Side-chain changes in a minibinder against thioredoxin

The target was thioredoxin: MNKIIELTDENFEEKVLKSKSLTLVDFWAQWCNPCKILAPILEEISQEYSNKIIICKLNIEENPKTAPMYSIRSIPTLLLFHNGEVLATKVGAASKLELKEFLNENMN

The starting binder was a helical miniprotein of 64 residues: SREAEENFRAFMNLVEAKERLGPEGARILERLRRLFEENPDNPEAMKRIREEAQRAYDRLKRQQ

A model of the two together, with the target as the first chain:
């Protein structure tokens, strides 16, 4: 059973930067309709990649300090982390196929 | 997109202003959040929202 992890400005380091697993972070907000379209796709991806990738989300309105640190300029934006560093970035909404291609291109 | 970047910047500016404006800033932010949700494909509405966010931010700066 995989769950999408809820991040905060306070737990970001522990959950993302100190993780040894490939970790995808979805930067989103309630007012962002493309973000809401992406959410069910990420749920599907989390099930299909359950032992390969950790999927997290961060609400930028409730947690305003993290997005500026990574130069986020629009939402949705997906950052893929490995060993505390950003490995790849996907800006904008994406189809499930586009997300799978993005993830597969960046996996070992 | 350019519009997505402008909306993001306006929203984040207002979040910053909320901390300095207290309850009035929170009310303005909630009103603008609602307008974003209701008018996602209306450029004129988005422009008005961005202008209101800028005016709120400018009022904060004048009070500094």

The site lay mostly on target loops and included the aromatic W31, the hydrophobic I60 and P64, the acidic E61, and the stretch from I72 to I75. From helix 1 of the binder, F8 lay against target I60 and that stretch, F11 against W31 and E61, M12 against I60 and P64, V15 against P64, and E5 against R73. From helix 2, binder R33, F36 and E37 gathered around target W31, and R33 formed a salt bridge with target E61.

All structures and binding outcomes described here were computed, not measured. Each trial mutated the baseline, meaning the best design up to that point, and was compared with it.

In trial 1, the F11->I variant's predicted affinity for the target was roughly maintained. On helix 1, the phenylalanine had touched target W31 and E61, whereas isoleucine touched W31 and I60. Binder L14 and L29 also came against target W31, and the backbone of binder P40 gained a hydrogen bond to target N33. These adjustments may have offset the loss of the ring. The starting design remained the baseline.

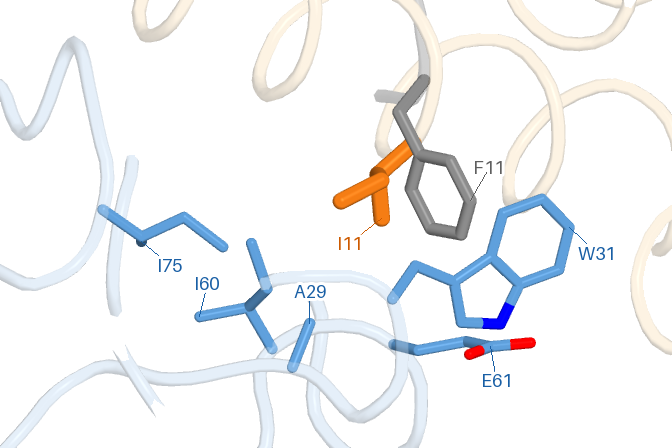
F11->I is shown with target W31, I60 and E61, with the old side chain gray, the new one orange and target residues blue. Only one of the repeated predictions is pictured each time, with dashes for its possible hydrogen bonds; the text counts only contacts that most of the models share.

Trial 2 combined F8->Q and V15->R, and according to the prediction, the variant bound far worse than the baseline. Binder F8 had covered target I60 and I72 through I75, and V15 had rested on target P64. With polar replacements at both helix 1 positions, the binder could not be placed reliably. Lost hydrophobic packing was a likely cause, although neither mutation was tested alone.

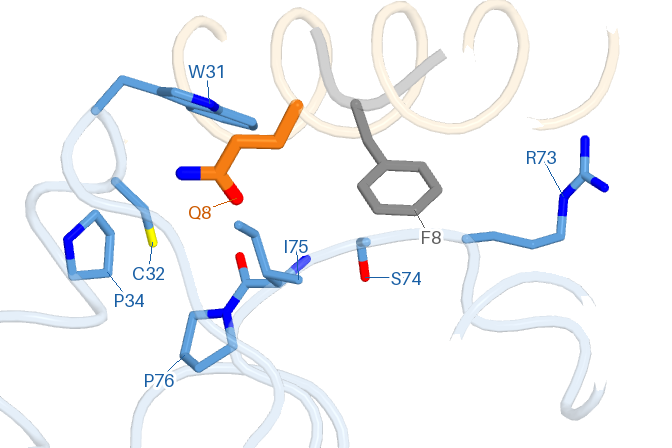
F8->Q is shown with nearby target residues, including W31, R73, S74 and I75.

In trial 3, F36->M and P40->G probably left the binder holding the target more tightly, as modelled. Methionine on helix 2 kept the contact with target W31, while loop position 40 only grazed the target before and after. Elsewhere, binder N7 gained contact with target W31, F11 with I60, and M12 with P68. A flexible side chain and a freer loop may have let the helices settle differently, but the credit could not be divided. Both mutations entered the baseline.

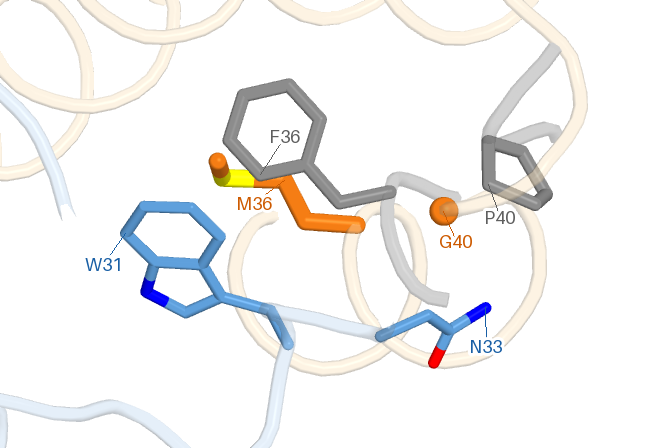
F36->M and P40->G are shown with target W31 and N33.

In trial 4, E37->R was predicted to be strongly favorable for binding. The glutamate on helix 2 had lain against target Q30 and W31. Arginine preserved both contacts and added a salt bridge with target E61. Its long chain can pack against neighbors while delivering a positive charge, so the gain plausibly came from matching an acidic part of the target without giving up packing. R37 was carried forward.

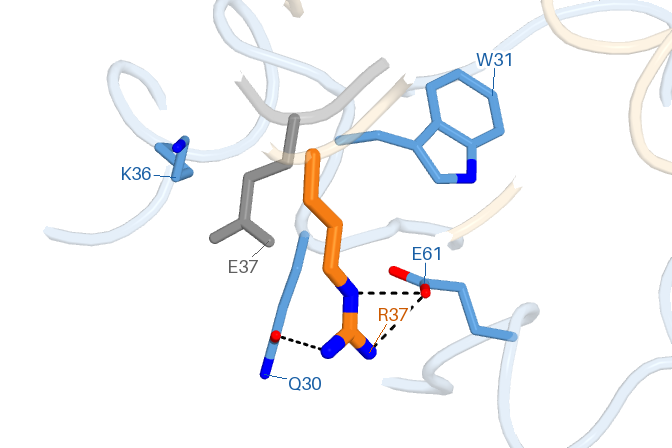
E37->R is shown with target Q30, W31, K36 and E61.

In trial 5, modelled engagement of the target by the R33->I variant persisted essentially unchanged. The arginine on helix 2 had leaned on target E61 and formed a salt bridge with it, whereas isoleucine scarcely reached it. Binder M12 also lost contact with target P64. The bridge appeared dispensable, perhaps because binder R37 already paired with the same glutamate. The baseline kept R33.

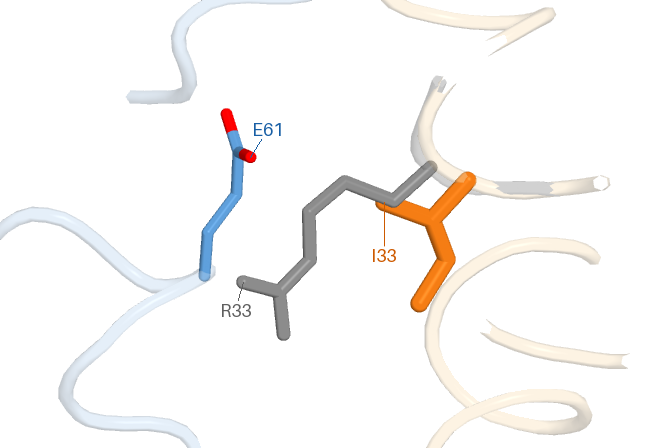
R33->I is shown beside target E61.

Upon F8->Y in trial 6, the complex was predicted to form about as readily as before. Tyrosine retained the packing against target I60 and I72 through I75, lost that against A67, and added a hydrogen bond to the backbone of target I72. Binder R9 also no longer sat near the like charge of target R73. A new hydrogen bond often only repays the cost of taking a polar group out of water, which may have happened here. F8 stayed.

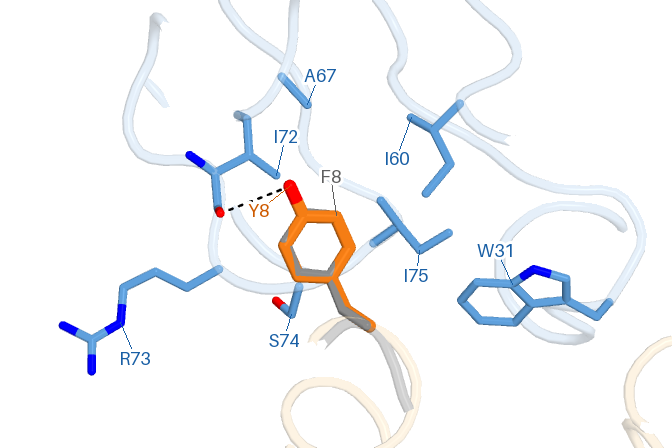
F8->Y is shown among target I60, A67 and I72 through I75.

In trial 7, the N7->H variant's computed affinity for the target decreased sharply. Asparagine on helix 1 had rested against target W31, but histidine found no consistent contact. The larger, rigid ring may have fitted poorly beside the tryptophan, although one lost contact hardly explained so large a drop. The mutation was dropped.

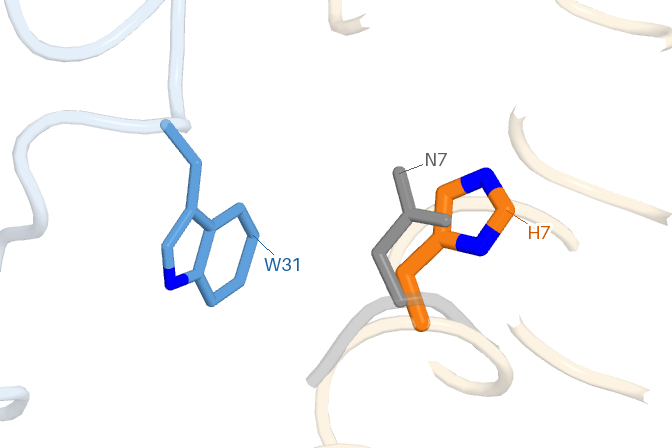
N7->H is shown beside target W31.

Trial 8 introduced M12->F, and according to the prediction, the variant bound worse than the baseline. Methionine on helix 1 had touched target P64 and P68, and phenylalanine reached I60 as well. Meanwhile, binder R37 gained a salt bridge with target E62 but came off W31, and binder R9 moved away from target R73. Added contacts thus did not ensure improvement, and the stiff ring may have shifted the binder from a better fit. M12 was retained.

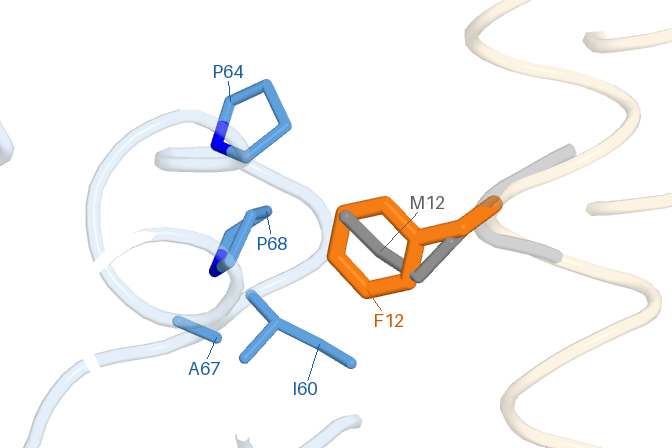
M12->F is shown with target I60, P64, A67 and P68.

In trial 9, M12->Q probably left the binder holding the target less tightly, by the computed comparison. Where methionine had packed against target P64 and P68, glutamine merely brushed those prolines and I60. The two side chains are similar in length, which suggested that a polar amide was a poor substitute for a thioether on this nonpolar patch. The baseline was unchanged.

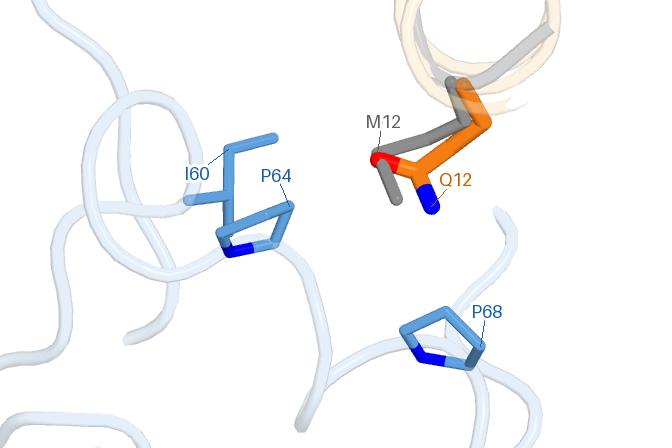
M12->Q is shown with target I60, P64 and P68.

In trial 10, N7->K was predicted to be highly unfavorable for binding. Asparagine had contacted target W31, but the lysine variant gave no dependable bound arrangement, so its contacts could not be read. Taken with the histidine result, this suggested that binder position 7 had little room for a larger side chain. N7 stayed.

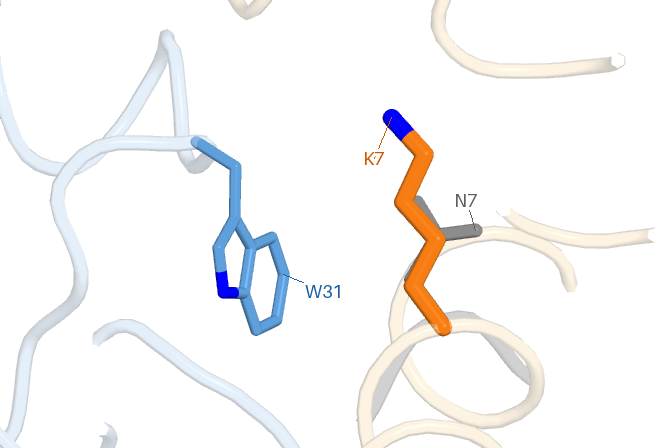
N7->K is shown with target W31.

In trial 11, predicted engagement of the target by the R33->M variant stayed about level. Methionine still lay against target E61 but could not form arginine's salt bridge, and binder M12 lost its contact with target P64. As with isoleucine, an uncharged residue served about as well, suggesting that the positive charge at binder position 33 added little. The baseline was kept.

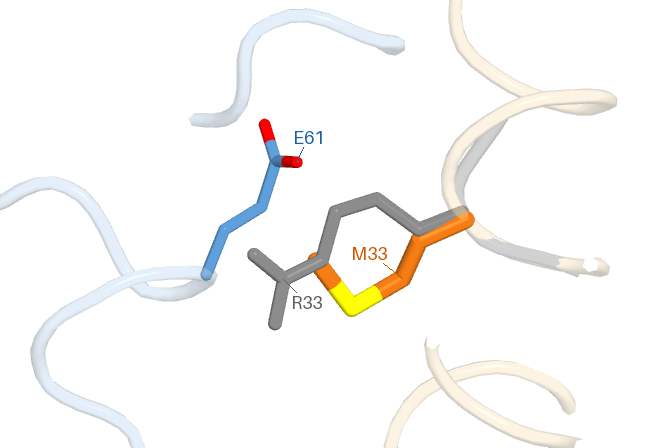
R33->M is shown beside target E61.

Upon L29->A in trial 12, the complex was predicted to form more readily. Neither residue at this helix 2 position made a lasting contact with the target, so the effect was presumably indirect. Binder R33 traded its salt bridge with target E61 for a hydrogen bond to that residue's backbone, binder M12 left target P64, and binder R9 no longer approached target R73. Less charge repulsion may have helped, but the same relief had accompanied F8->Y and M12->F without a gain, so the contacts did not settle the cause. A29 joined the baseline.

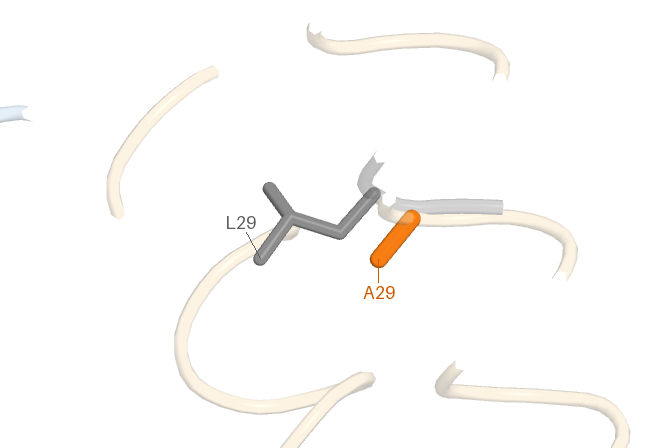
L29->A is shown with no target residue close enough to be drawn.

Trial 13 paired R33->E with R37->M, and the variant's expected affinity for the target decreased. Binder position 33 lost its hydrogen bond to the backbone of target E61 and had no steady contact left. Position 37 lost its salt bridge with E61 and only skimmed target Q30, W31 and E61. The earlier single mutations pointed to the loss of R37 as the likelier cause, but a new acid near the target's glutamate could also have contributed. Neither mutation was kept.

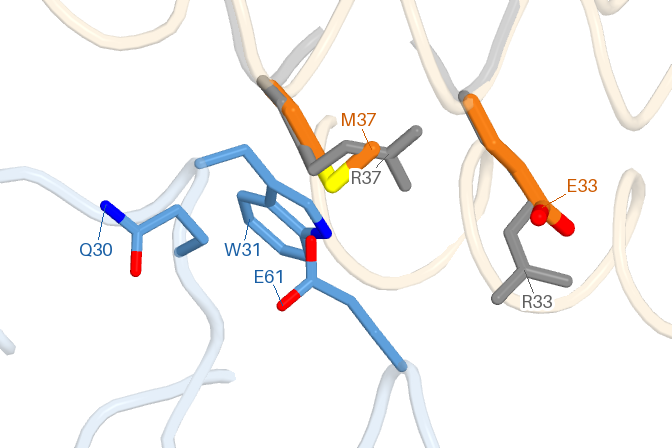
R33->E and R37->M are shown with target Q30, W31 and E61.

Trial 14 combined F8->N and G40->S, and the prediction had this variant binding far worse than the baseline. Binder F8 had spanned target I60, A67 and I72 through I75, while G40 in the loop had only brushed target W31 and N33. No trustworthy placement emerged for the variant. Replacing the broad ring with a small amide seemed the larger disturbance, though a cost from losing glycine's flexibility could not be excluded. The baseline stood.

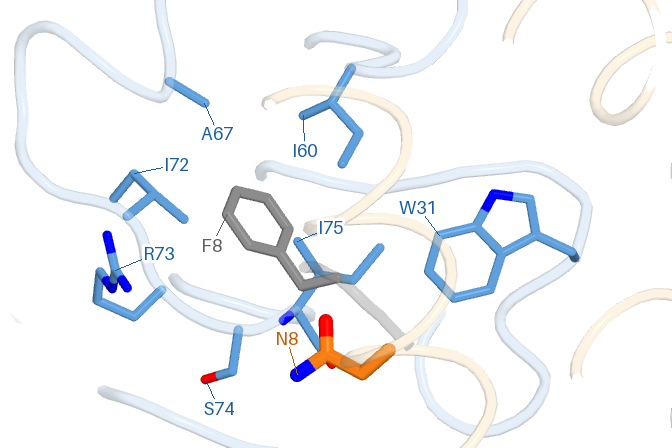
F8->N is shown among target W31, I60, A67 and I72 through I75.

In trial 15, M36->V probably left the binder with a much looser hold on the target, as modelled. Valine still touched target W31, but contacts shifted elsewhere. Binder F11 lost target I60 and E61, M12 moved from target P68 to I60 and P64, and R33 regained its salt bridge with target E61. Valine is shorter than methionine or the original phenylalanine, and its branching suits helices less well, so it may have altered how the whole binder sat. M36 was retained.

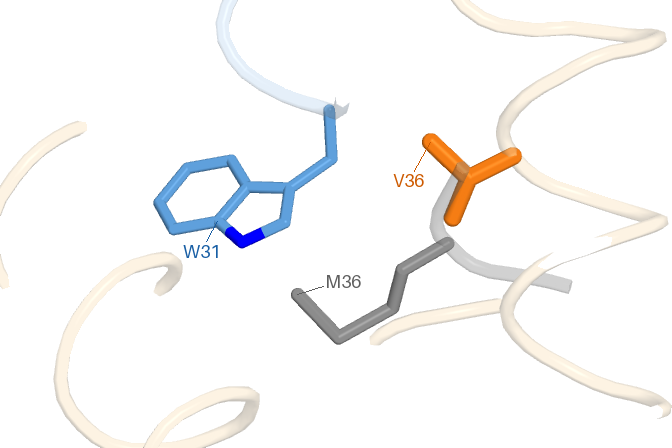
M36->V is shown beside target W31.

In trial 16, S1->D and N7->D together were predicted to be about neutral for binding. Binder position 1, at the chain's tip, had no stable target contact either way. Aspartate at position 7 lay against target W31 as asparagine had. The two have nearly the same shape, so, set against histidine and lysine, this result supported a need for a compact side chain there. The baseline did not change.

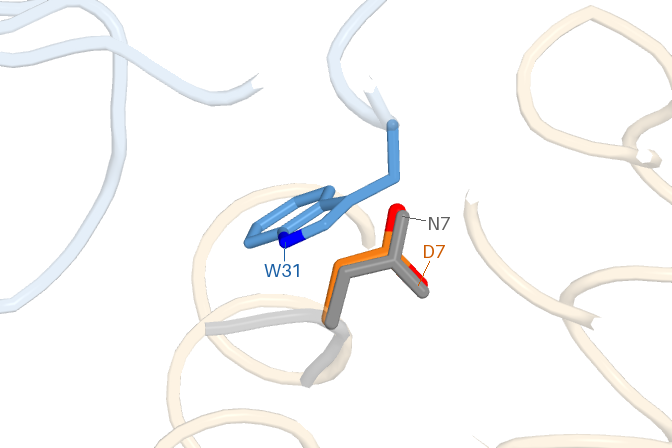
N7->D is shown with target W31.

In trial 17, the F11->H variant's computed affinity for the target was approximately maintained. Histidine touched target W31, I60 and E61, just as phenylalanine had. Since isoleucine had also been tolerated in the starting design, this helix 1 position appeared to accept varied side chains of moderate bulk. F11 remained in the baseline.

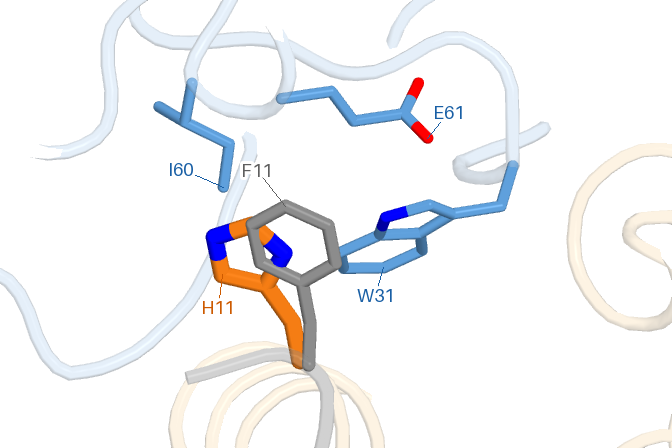
F11->H is shown with target W31, I60 and E61.

In trial 18, modelled engagement of the target by the variant carrying N7->S and F8->G waned severely. Binder N7 had met target W31, and F8 had covered target I60, A67 and I72 through I75, but the variant could not be positioned with confidence. Glycine removes the side chain entirely and tends to destabilize a helix, either of which might explain the result. The serine's share was unknown, and both mutations were discarded.

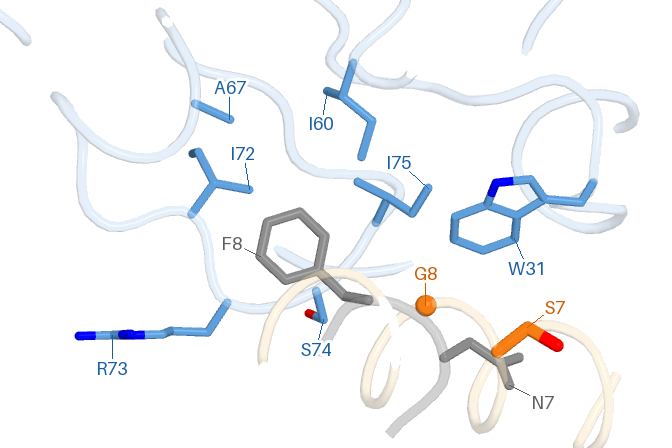
N7->S and F8->G are shown with target W31, I60, A67 and I72 through I75.

The best design overall came from trial 12 and carried L29->A, F36->M, E37->R and P40->G. It was predicted to bind far better than the starting design, and its interface was modelled with confidence.

Its sequence was: SREAEENFRAFMNLVEAKERLGPEGARIAERLRRLMRENGDNPEAMKRIREEAQRAYDRLKRQQ

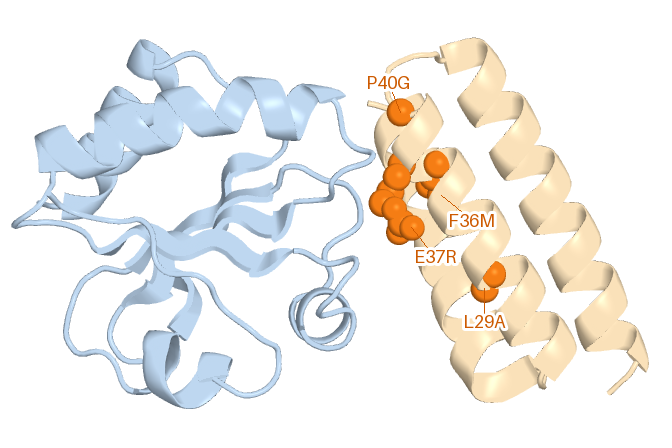
The whole final complex is shown with the target pale blue, the binder pale orange and the side chains that differ from the start as orange spheres.

On helix 1, the predictions favored an aromatic ring, phenylalanine or tyrosine, at binder position 8 against target I60 and I72 through I75. Every variant without that ring fared far worse, although each carried a second mutation. Position 7, beside target W31, suited a compact asparagine or aspartate and did not tolerate histidine or lysine. Position 12, near target P68, favored flexible, nonpolar methionine over phenylalanine or glutamine. Position 11 was more permissive, and V15, on target P64, was never changed alone.

On helix 2, the predictions favored arginine at binder position 37 to pair with target E61, and methionine at 36 against target W31, which arrived together with glycine at loop position 40. Alanine was preferred to leucine at 29, apparently indirectly, while 33 accepted arginine, isoleucine or methionine. The changes to avoid on this helix were a short, branched valine at 36 and the loss of the positive charge at 37.